Substitutions in a minibinder against AP complex subunit sigma

The target is AP complex subunit sigma from Sauria: MIKAILIFNNHGKPRLSKFYQRYSEDTQQQIIRETFHLVSKRDENVCNFLEGGLLIGGSDNKLIYRHYATLYFVFCVDSSESELGILDLIQVFVETLDKCFENVCELDLIFHVDKVHNILAEMVMGGMVLETNMNEIVTQIDAQNKLEKSETFIFQSPRQDR

The starting binder: SRRERRLMRIRLRIERRILEMQQQGASIEEIEEFLDDVAEFFRNNVGKPTALPFSKNPEDAEPYSEADVEYLSELLKEFMRALNQ

The predicted pose of the binder on its target:
């Protein structure tokens, strides 16, 4: 089960946080700070996963992450998830973002956090992996975008940017 | 020029996002936080590559110069002032 998905910049500022378990806001902020502290201390040419009970009540939890330029993509999972499978899922997520935003960067996450959550929702629901095929994810996102443009066209001039 | 078009696209994206946040009922403090996030991004990344490593067209991912960041900082101050009127 995926328990949380966190995206940080190189300074520890969260750009996305999704929790699949209920935590108070204070607990969420503690998890965010501790997670960044652990992943940012690692040399980037070392392994892309850590073991540790960073989430309250999750002594079997693992942090599986990738660092891409200015962003850390971190998945907190339990022992039921394949470590290599989660690394591949992170890769698919980032490639999907790059396809949707053309030359994706941190700024796109600042401007379009809702769209990033929509992409993530096509891949993961309730901590369970739904889809790992990028073409299927993009197809679902494109279909959703067409519906939104149709609704916008009814009330506004058509727009082609995403 | 290419530089001017790139900076104009950023201006338009900021304006669009502010309008969307206002339509969603965002507070002035929430919109100010968004503007602060944008400003922080540019300050942190002067002269550095910012695109993720899968970029297929690096021309649009060219680092922002110090002059670009100075222009954008003044633009963000203008948005902040307008928001408080």
């Amino acid at each position: 089960m995926i328990k949380a998905i966190l995206i940080f910049n190189n300074h520890g500022k969260p750009r996305l946080s999704k929790f699949y378990q209920r935590y108070s806001e204070d607990t969420q902020q503690q998890i965010i700070r501790e997670t960044f502290h652990l992943v940012s201390k690692r040399d980037e040419n070392v392994c892309n996963f850590l073991e540790g009970g960073l989430l309250i009540g999750g002594s079997d939890n693992k942090l599986i992450y990738r660092h891409y330029a200015t962003l850390y993509f971190v998945f907190c999972v339990d022992s039921s998830e394949s470590e290599l499978g989660i690394l591949d899922l992170i890769q698919v997520f980032v490639e999907t973002l790059d396809k949707c935003f053309e030359n994706v960067c941190e700024l796109d996450l600042i401007f379009h956090v809702d769209k990033v959550h929509n992409i993530l929702a096509e891949m993961v629901m309730g901590g369970m992996v739904l889809e790992t095929n990028m073409n299927e994810i993009v197809t679902q996102i494109d279909a959703q975008n067409k519906l939104e443009k149709s609704e916008t066209f009814i009330f506004q001039s058509p727009r082609q940017d995403r | 020029s290419r530089r001017e078009r790139r900076l104009m696209r950023i201006r338009l994206r900021i304006e669009r996002r502010i309008l969307e946040m206002q339509q969603q009922g965002a507070s002035i403090e929430e919109i100010e936080e968004f503007l602060d996030d944008v400003a922080e991004f540019f300050r942190n990344n002067v002269g550095k590559p910012t695109a993720l490593p899968f970029s297929k067209n690096p021309e649009d991912a060219e680092p922002y110069s110090e002059a670009d960041v100075e222009y954008l900082s003044e633009l963000l101050k203008e948005f902040m002032r307008a928001l408080n009127q």

All structures and binding effects described here are computed predictions, not measurements.

Step 1. With R13K and F41Y, does the binder attach better than the starting design, our initial reference?

Prediction: No, it attaches less well. Binder K13 keeps the arginine's salt bridge to target D108 and its contact with F111. In helix 2, Y41 still lies against target E106 and L107 and also reaches I110, which binder D37 stops touching. The added hydroxyl may suit this partly nonpolar patch poorly, but the contacts give no clear cause.

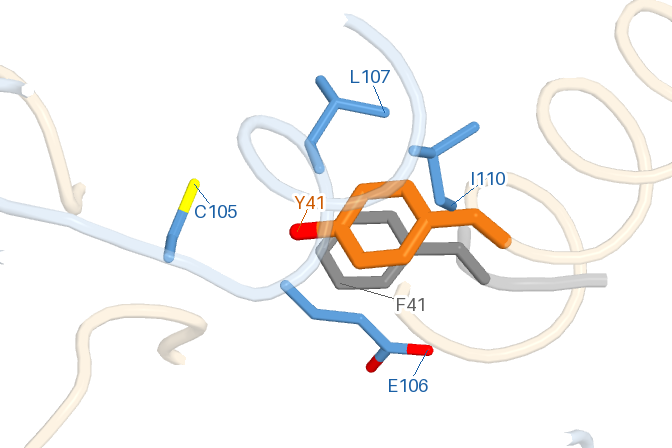
F41Y beside target E106, L107 and I110, with the old side chain gray, the new one orange and target residues blue. Throughout, dashed lines are the polar contacts of just the one model drawn; a bond that most other predictions lack is treated as absent in the text.

Step 2. Are R16I and V38T favourable for binding?

Prediction: They are neutral, and the reference stays. Binder position 16, in helix 1, has no lasting target contact before or after. In helix 2, threonine is close to valine in shape and keeps its contact with target F111.

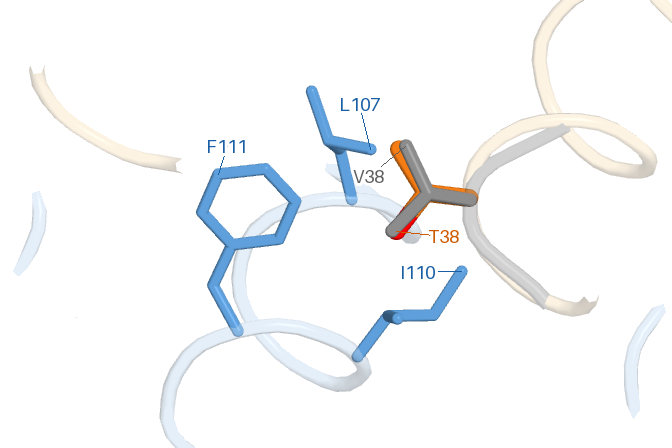
V38T beside target L107, I110 and F111.

Step 3. Which way does affinity move with D37W and F41S?

Prediction: Sharply downward. In the reference, binder D37 forms salt bridges with target K13 and R15 and touches I110, while F41 covers target E106 and L107. The variant cannot be placed reliably, so its contacts are unknown. Removing both a complementary charge and a large ring from helix 2 is a plausible cause.

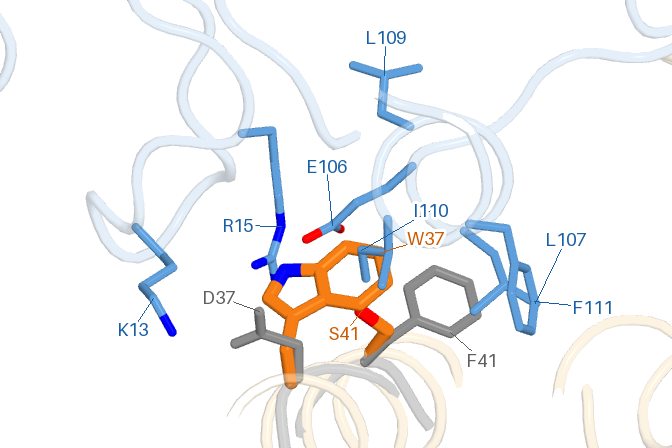
D37W and F41S, laid onto the reference pose, near target K13, R15, E106, L107 and I110.

Step 4. Do R2Y and R13E damage binding?

Prediction: They don't; binding improves, and this variant becomes the reference. Binder position 2 has no stable contact either way. E13 gives up the salt bridge to target D108, stays against F111 and gains a hydrogen bond to H112. Binder R16 now hydrogen-bonds to target H112 and the F111 backbone, although binder E20 comes near the similarly charged target D114. The rearranged polar contacts may explain the gain, but neither substitution is tested alone.

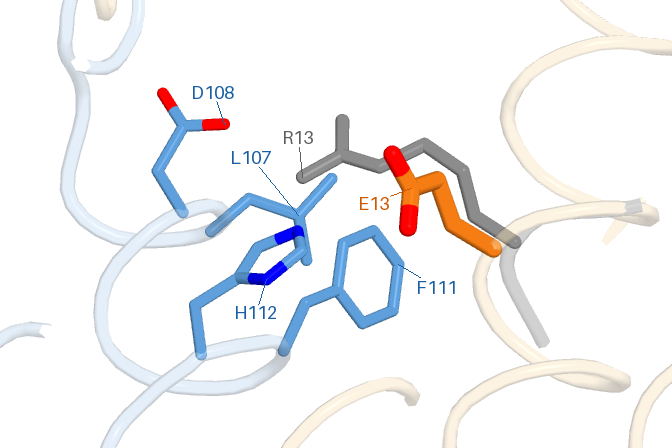
R13E beside target D108, F111 and H112.

Step 5. Up, down or flat: binding after E40N and F41L?

Prediction: Far down. Binder N40 loses the glutamate's salt bridge to target K13. L41 still meets target E106 and L107, but leucine may cover them less fully than a broad aromatic ring. Either change could contribute.

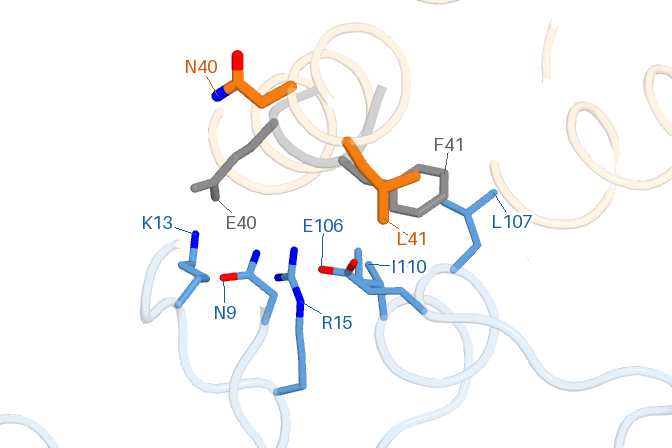
E40N and F41L near target K13, R15, E106 and L107.

Step 6. Does the binder attach better after E13P and F41N?

Prediction: No, it attaches far less well. Binder P13 still touches target F111, but its position loses the hydrogen bond to H112. The hydrogen bonds of binder R16 and the salt bridge of E40 also disappear. N41 hydrogen-bonds to target E106 and touches L107 and I110. Proline may distort helix 1, and a small amide probably replaces the ring poorly.

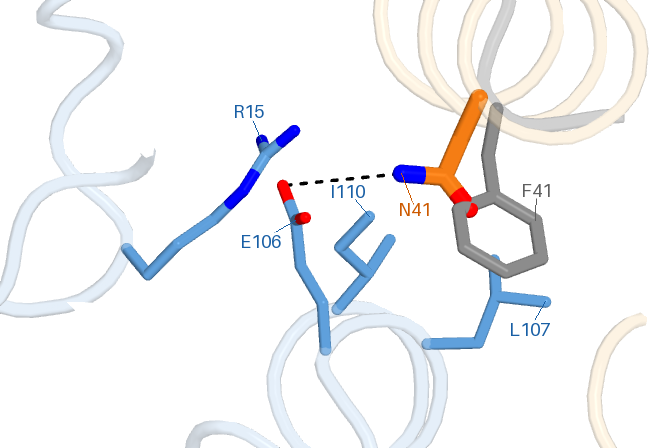
F41N, with the old binder laid onto the new pose, near target E106, L107 and I110.

Step 7. Are M8Q and P53I a favourable change?

Prediction: Yes, favourable, and both join the reference. Binder position 8 in helix 1 makes no lasting contact. In the loop, P53 rests on target Y68, whereas I53 lies against E95 and D98. Binder L52 gains contact with target C105, and V38 with target L107. Meanwhile binder F54 leaves target Y68 and V94, and E40 loses its salt bridge. Replacing the rigid proline may let the loop settle better, though its effect is not isolated.

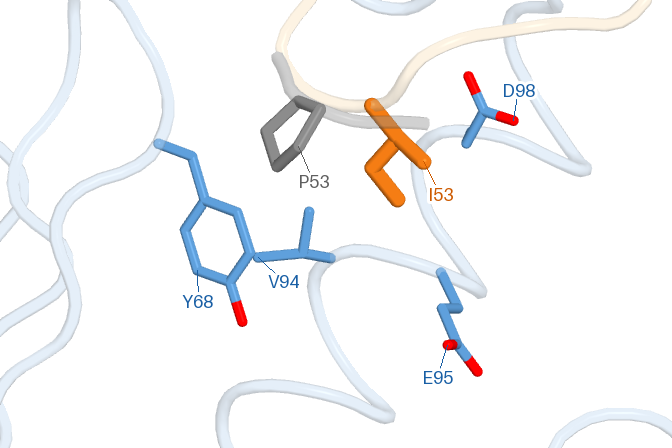
P53I among target Y68, V94, E95 and D98.

Step 8. Where does affinity go with I14T and A51N?

Prediction: Nowhere; it stays about level, and neither is kept. In helix 1, binder I14 rests against target F111, which the smaller threonine only grazes. Loop residue 51 still just brushes the target around V104, while binder D60 gains a hydrogen bond to target N103. These changes may be minor or may cancel.

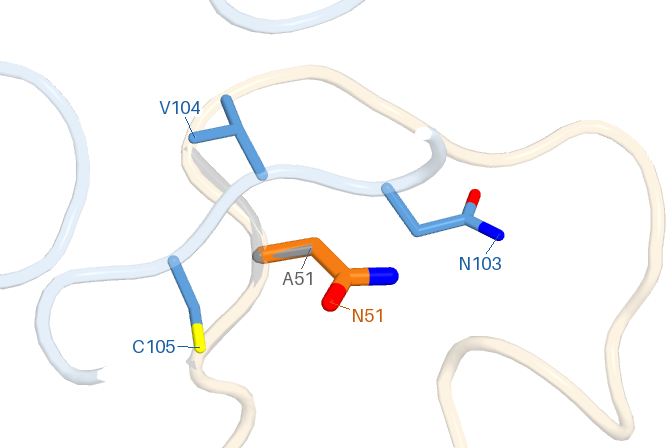
A51N beside target N103, V104 and C105.

Step 9. Is binding harmed by S55H and K56F?

Prediction: It isn't; binding is stable, and the reference stands. In the binder's loop, H55 trades serine's hydrogen bond to target N103 for one to D98, while touching both. F56 loses only the lysine's glancing contact with N103. The exchange appears roughly even.

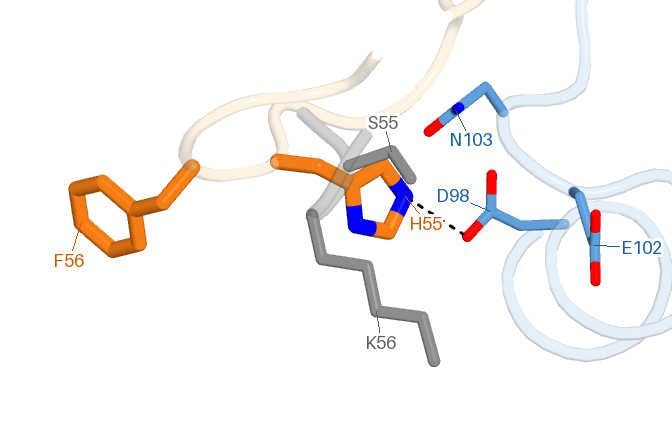
S55H and K56F near target D98, E102 and N103.

Step 10. Binding after R16E and I53V: up, down or flat?

Prediction: Flat, so neither is carried forward. Binder E16 loses the arginine's hydrogen bonds to target H112 and the F111 backbone. The shorter V53 keeps contact with target D98 but no longer with E95. The lost contacts seem to add little.

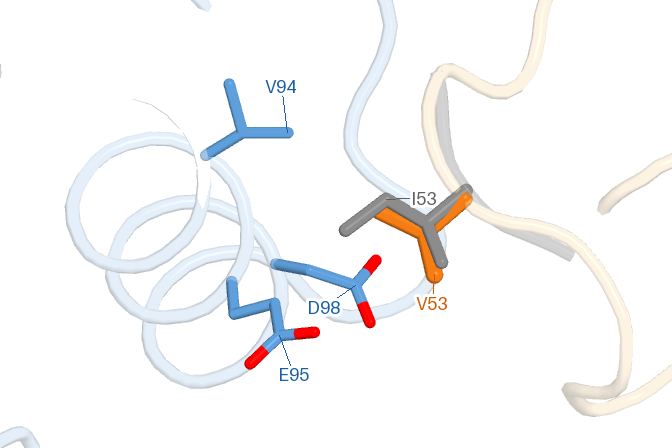
I53V beside target V94, E95 and D98.

Step 11. Does the binder hold the target better with R5A and R16E?

Prediction: No, about as before, and the reference is unchanged. Binder position 5 in helix 1 has no lasting contact in either form. The R16 hydrogen bonds vanish again, as does one between binder Q24 and target D114, suggesting that these bonds are dispensable.

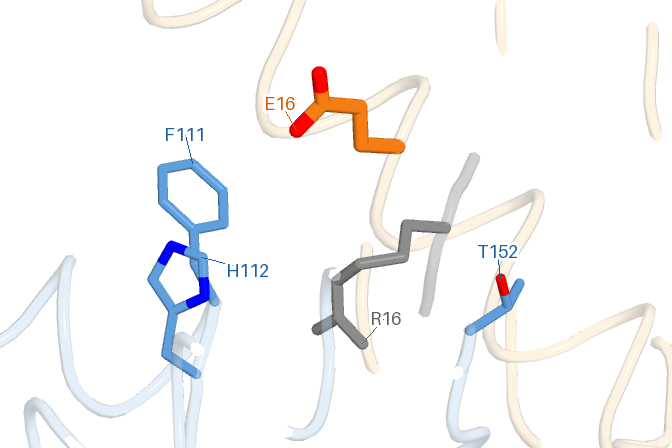
R16E near target F111, H112 and T152.

Step 12. Do R5A and L19V favour binding?

Prediction: They are neither favourable nor harmful, and are not kept. Neither helix 1 position engages the target consistently, before or after, which fits the neutral result.

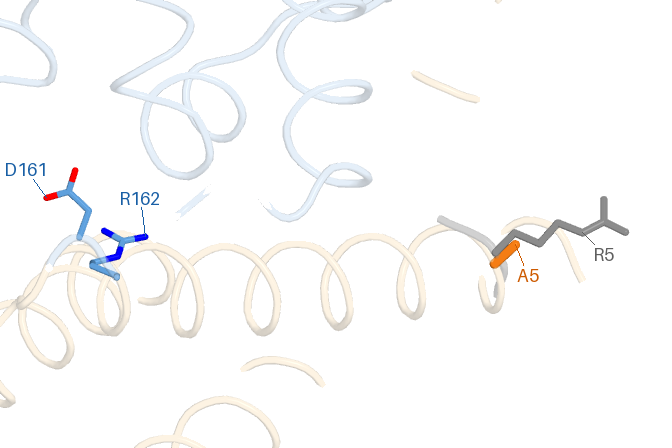
R5A with target D161 and R162.

Step 13. In which direction do A51L and K56H move affinity?

Prediction: It stays put, as does the reference. In the binder's loop, L51 settles against target N103, while H56 loses the lysine's light touch there. Binder D60 gains a hydrogen bond to N103, and I53 loses contact with target E95. Extra contact around N103 again brings no evident benefit.

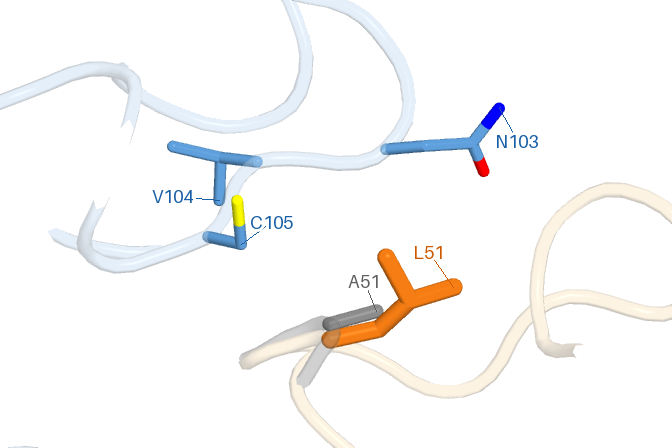
A51L beside target N103, V104 and C105.

Step 14. Do E13W and R16S damage binding?

Prediction: They do; binding suffers greatly. Binder W13 still touches target F111, but the hydrogen bonds from binder positions 13, 16 and 24 are gone. Since those from 16 and 24 are lost harmlessly in step 11, suspicion falls on tryptophan, which is bulky and does not reproduce glutamate's bond to target H112. A contribution from S16 remains possible.

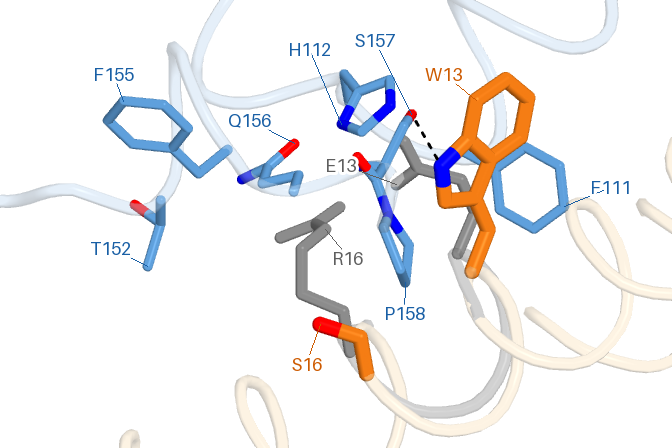
E13W and R16S near target F111, H112, T152 and F155.

Step 15. Is binding up, down or flat with E40Q and F41L?

Prediction: Down. Binder E40 only grazes target K13 in this reference, so Q40 has little to lose. L41 retains contact with target E106 and L107, but binder D37 loses its salt bridge to target K13 and its contact with I110. Together with step 5, this points to leucine as a poor substitute for the ring, though F41L is never tested alone.

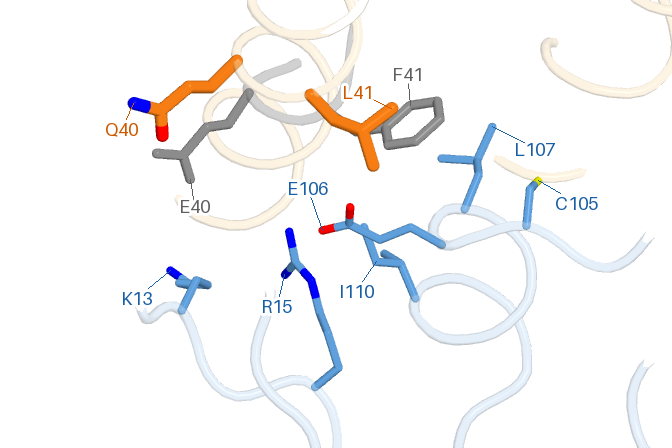
E40Q and F41L near target K13, E106, L107 and I110.

The best design overall comes from step 7. It carries R2Y, M8Q, R13E and P53I, has a confidently modelled interface and is predicted to bind far better than the start.

Its sequence: SYRERRLQRIRLEIERRILEMQQQGASIEEIEEFLDDVAEFFRNNVGKPTALIFSKNPEDAEPYSEADVEYLSELLKEFMRALNQ

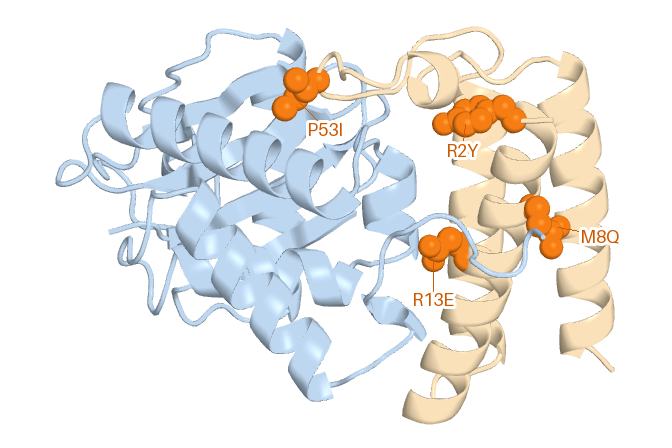
The final complex, with the target pale blue, the binder pale orange and side chains that differ from the start as orange spheres.

What does this target want from a binder?

The predictions favour nonpolar cover over target L107, I110 and F111, supplied by binder I14, F34, V38, F41 and F42. Threonine appears tolerated at 14 or 38. Phenylalanine is the safest choice at 41: every variant replacing it is predicted to bind worse, although each also carries another substitution. Beside this patch, an acidic residue at binder position 37 complements target K13 and R15.

At binder position 13, the favoured designs have a glutamate that touches target F111 and hydrogen-bonds to H112. In the loop, they place L52 among target Y68, L71, F73 and V94, with its backbone bonded to V104, and have a branched nonpolar residue, isoleucine or valine, at 53. The changes tried at binder positions 5, 19, 51, 55 and 56 make little predicted difference, and R16 appears replaceable. The predictions argue against proline or tryptophan at 13, against tyrosine, leucine or small polar residues at 41, and against removing the charge at 37 together with the ring at 41.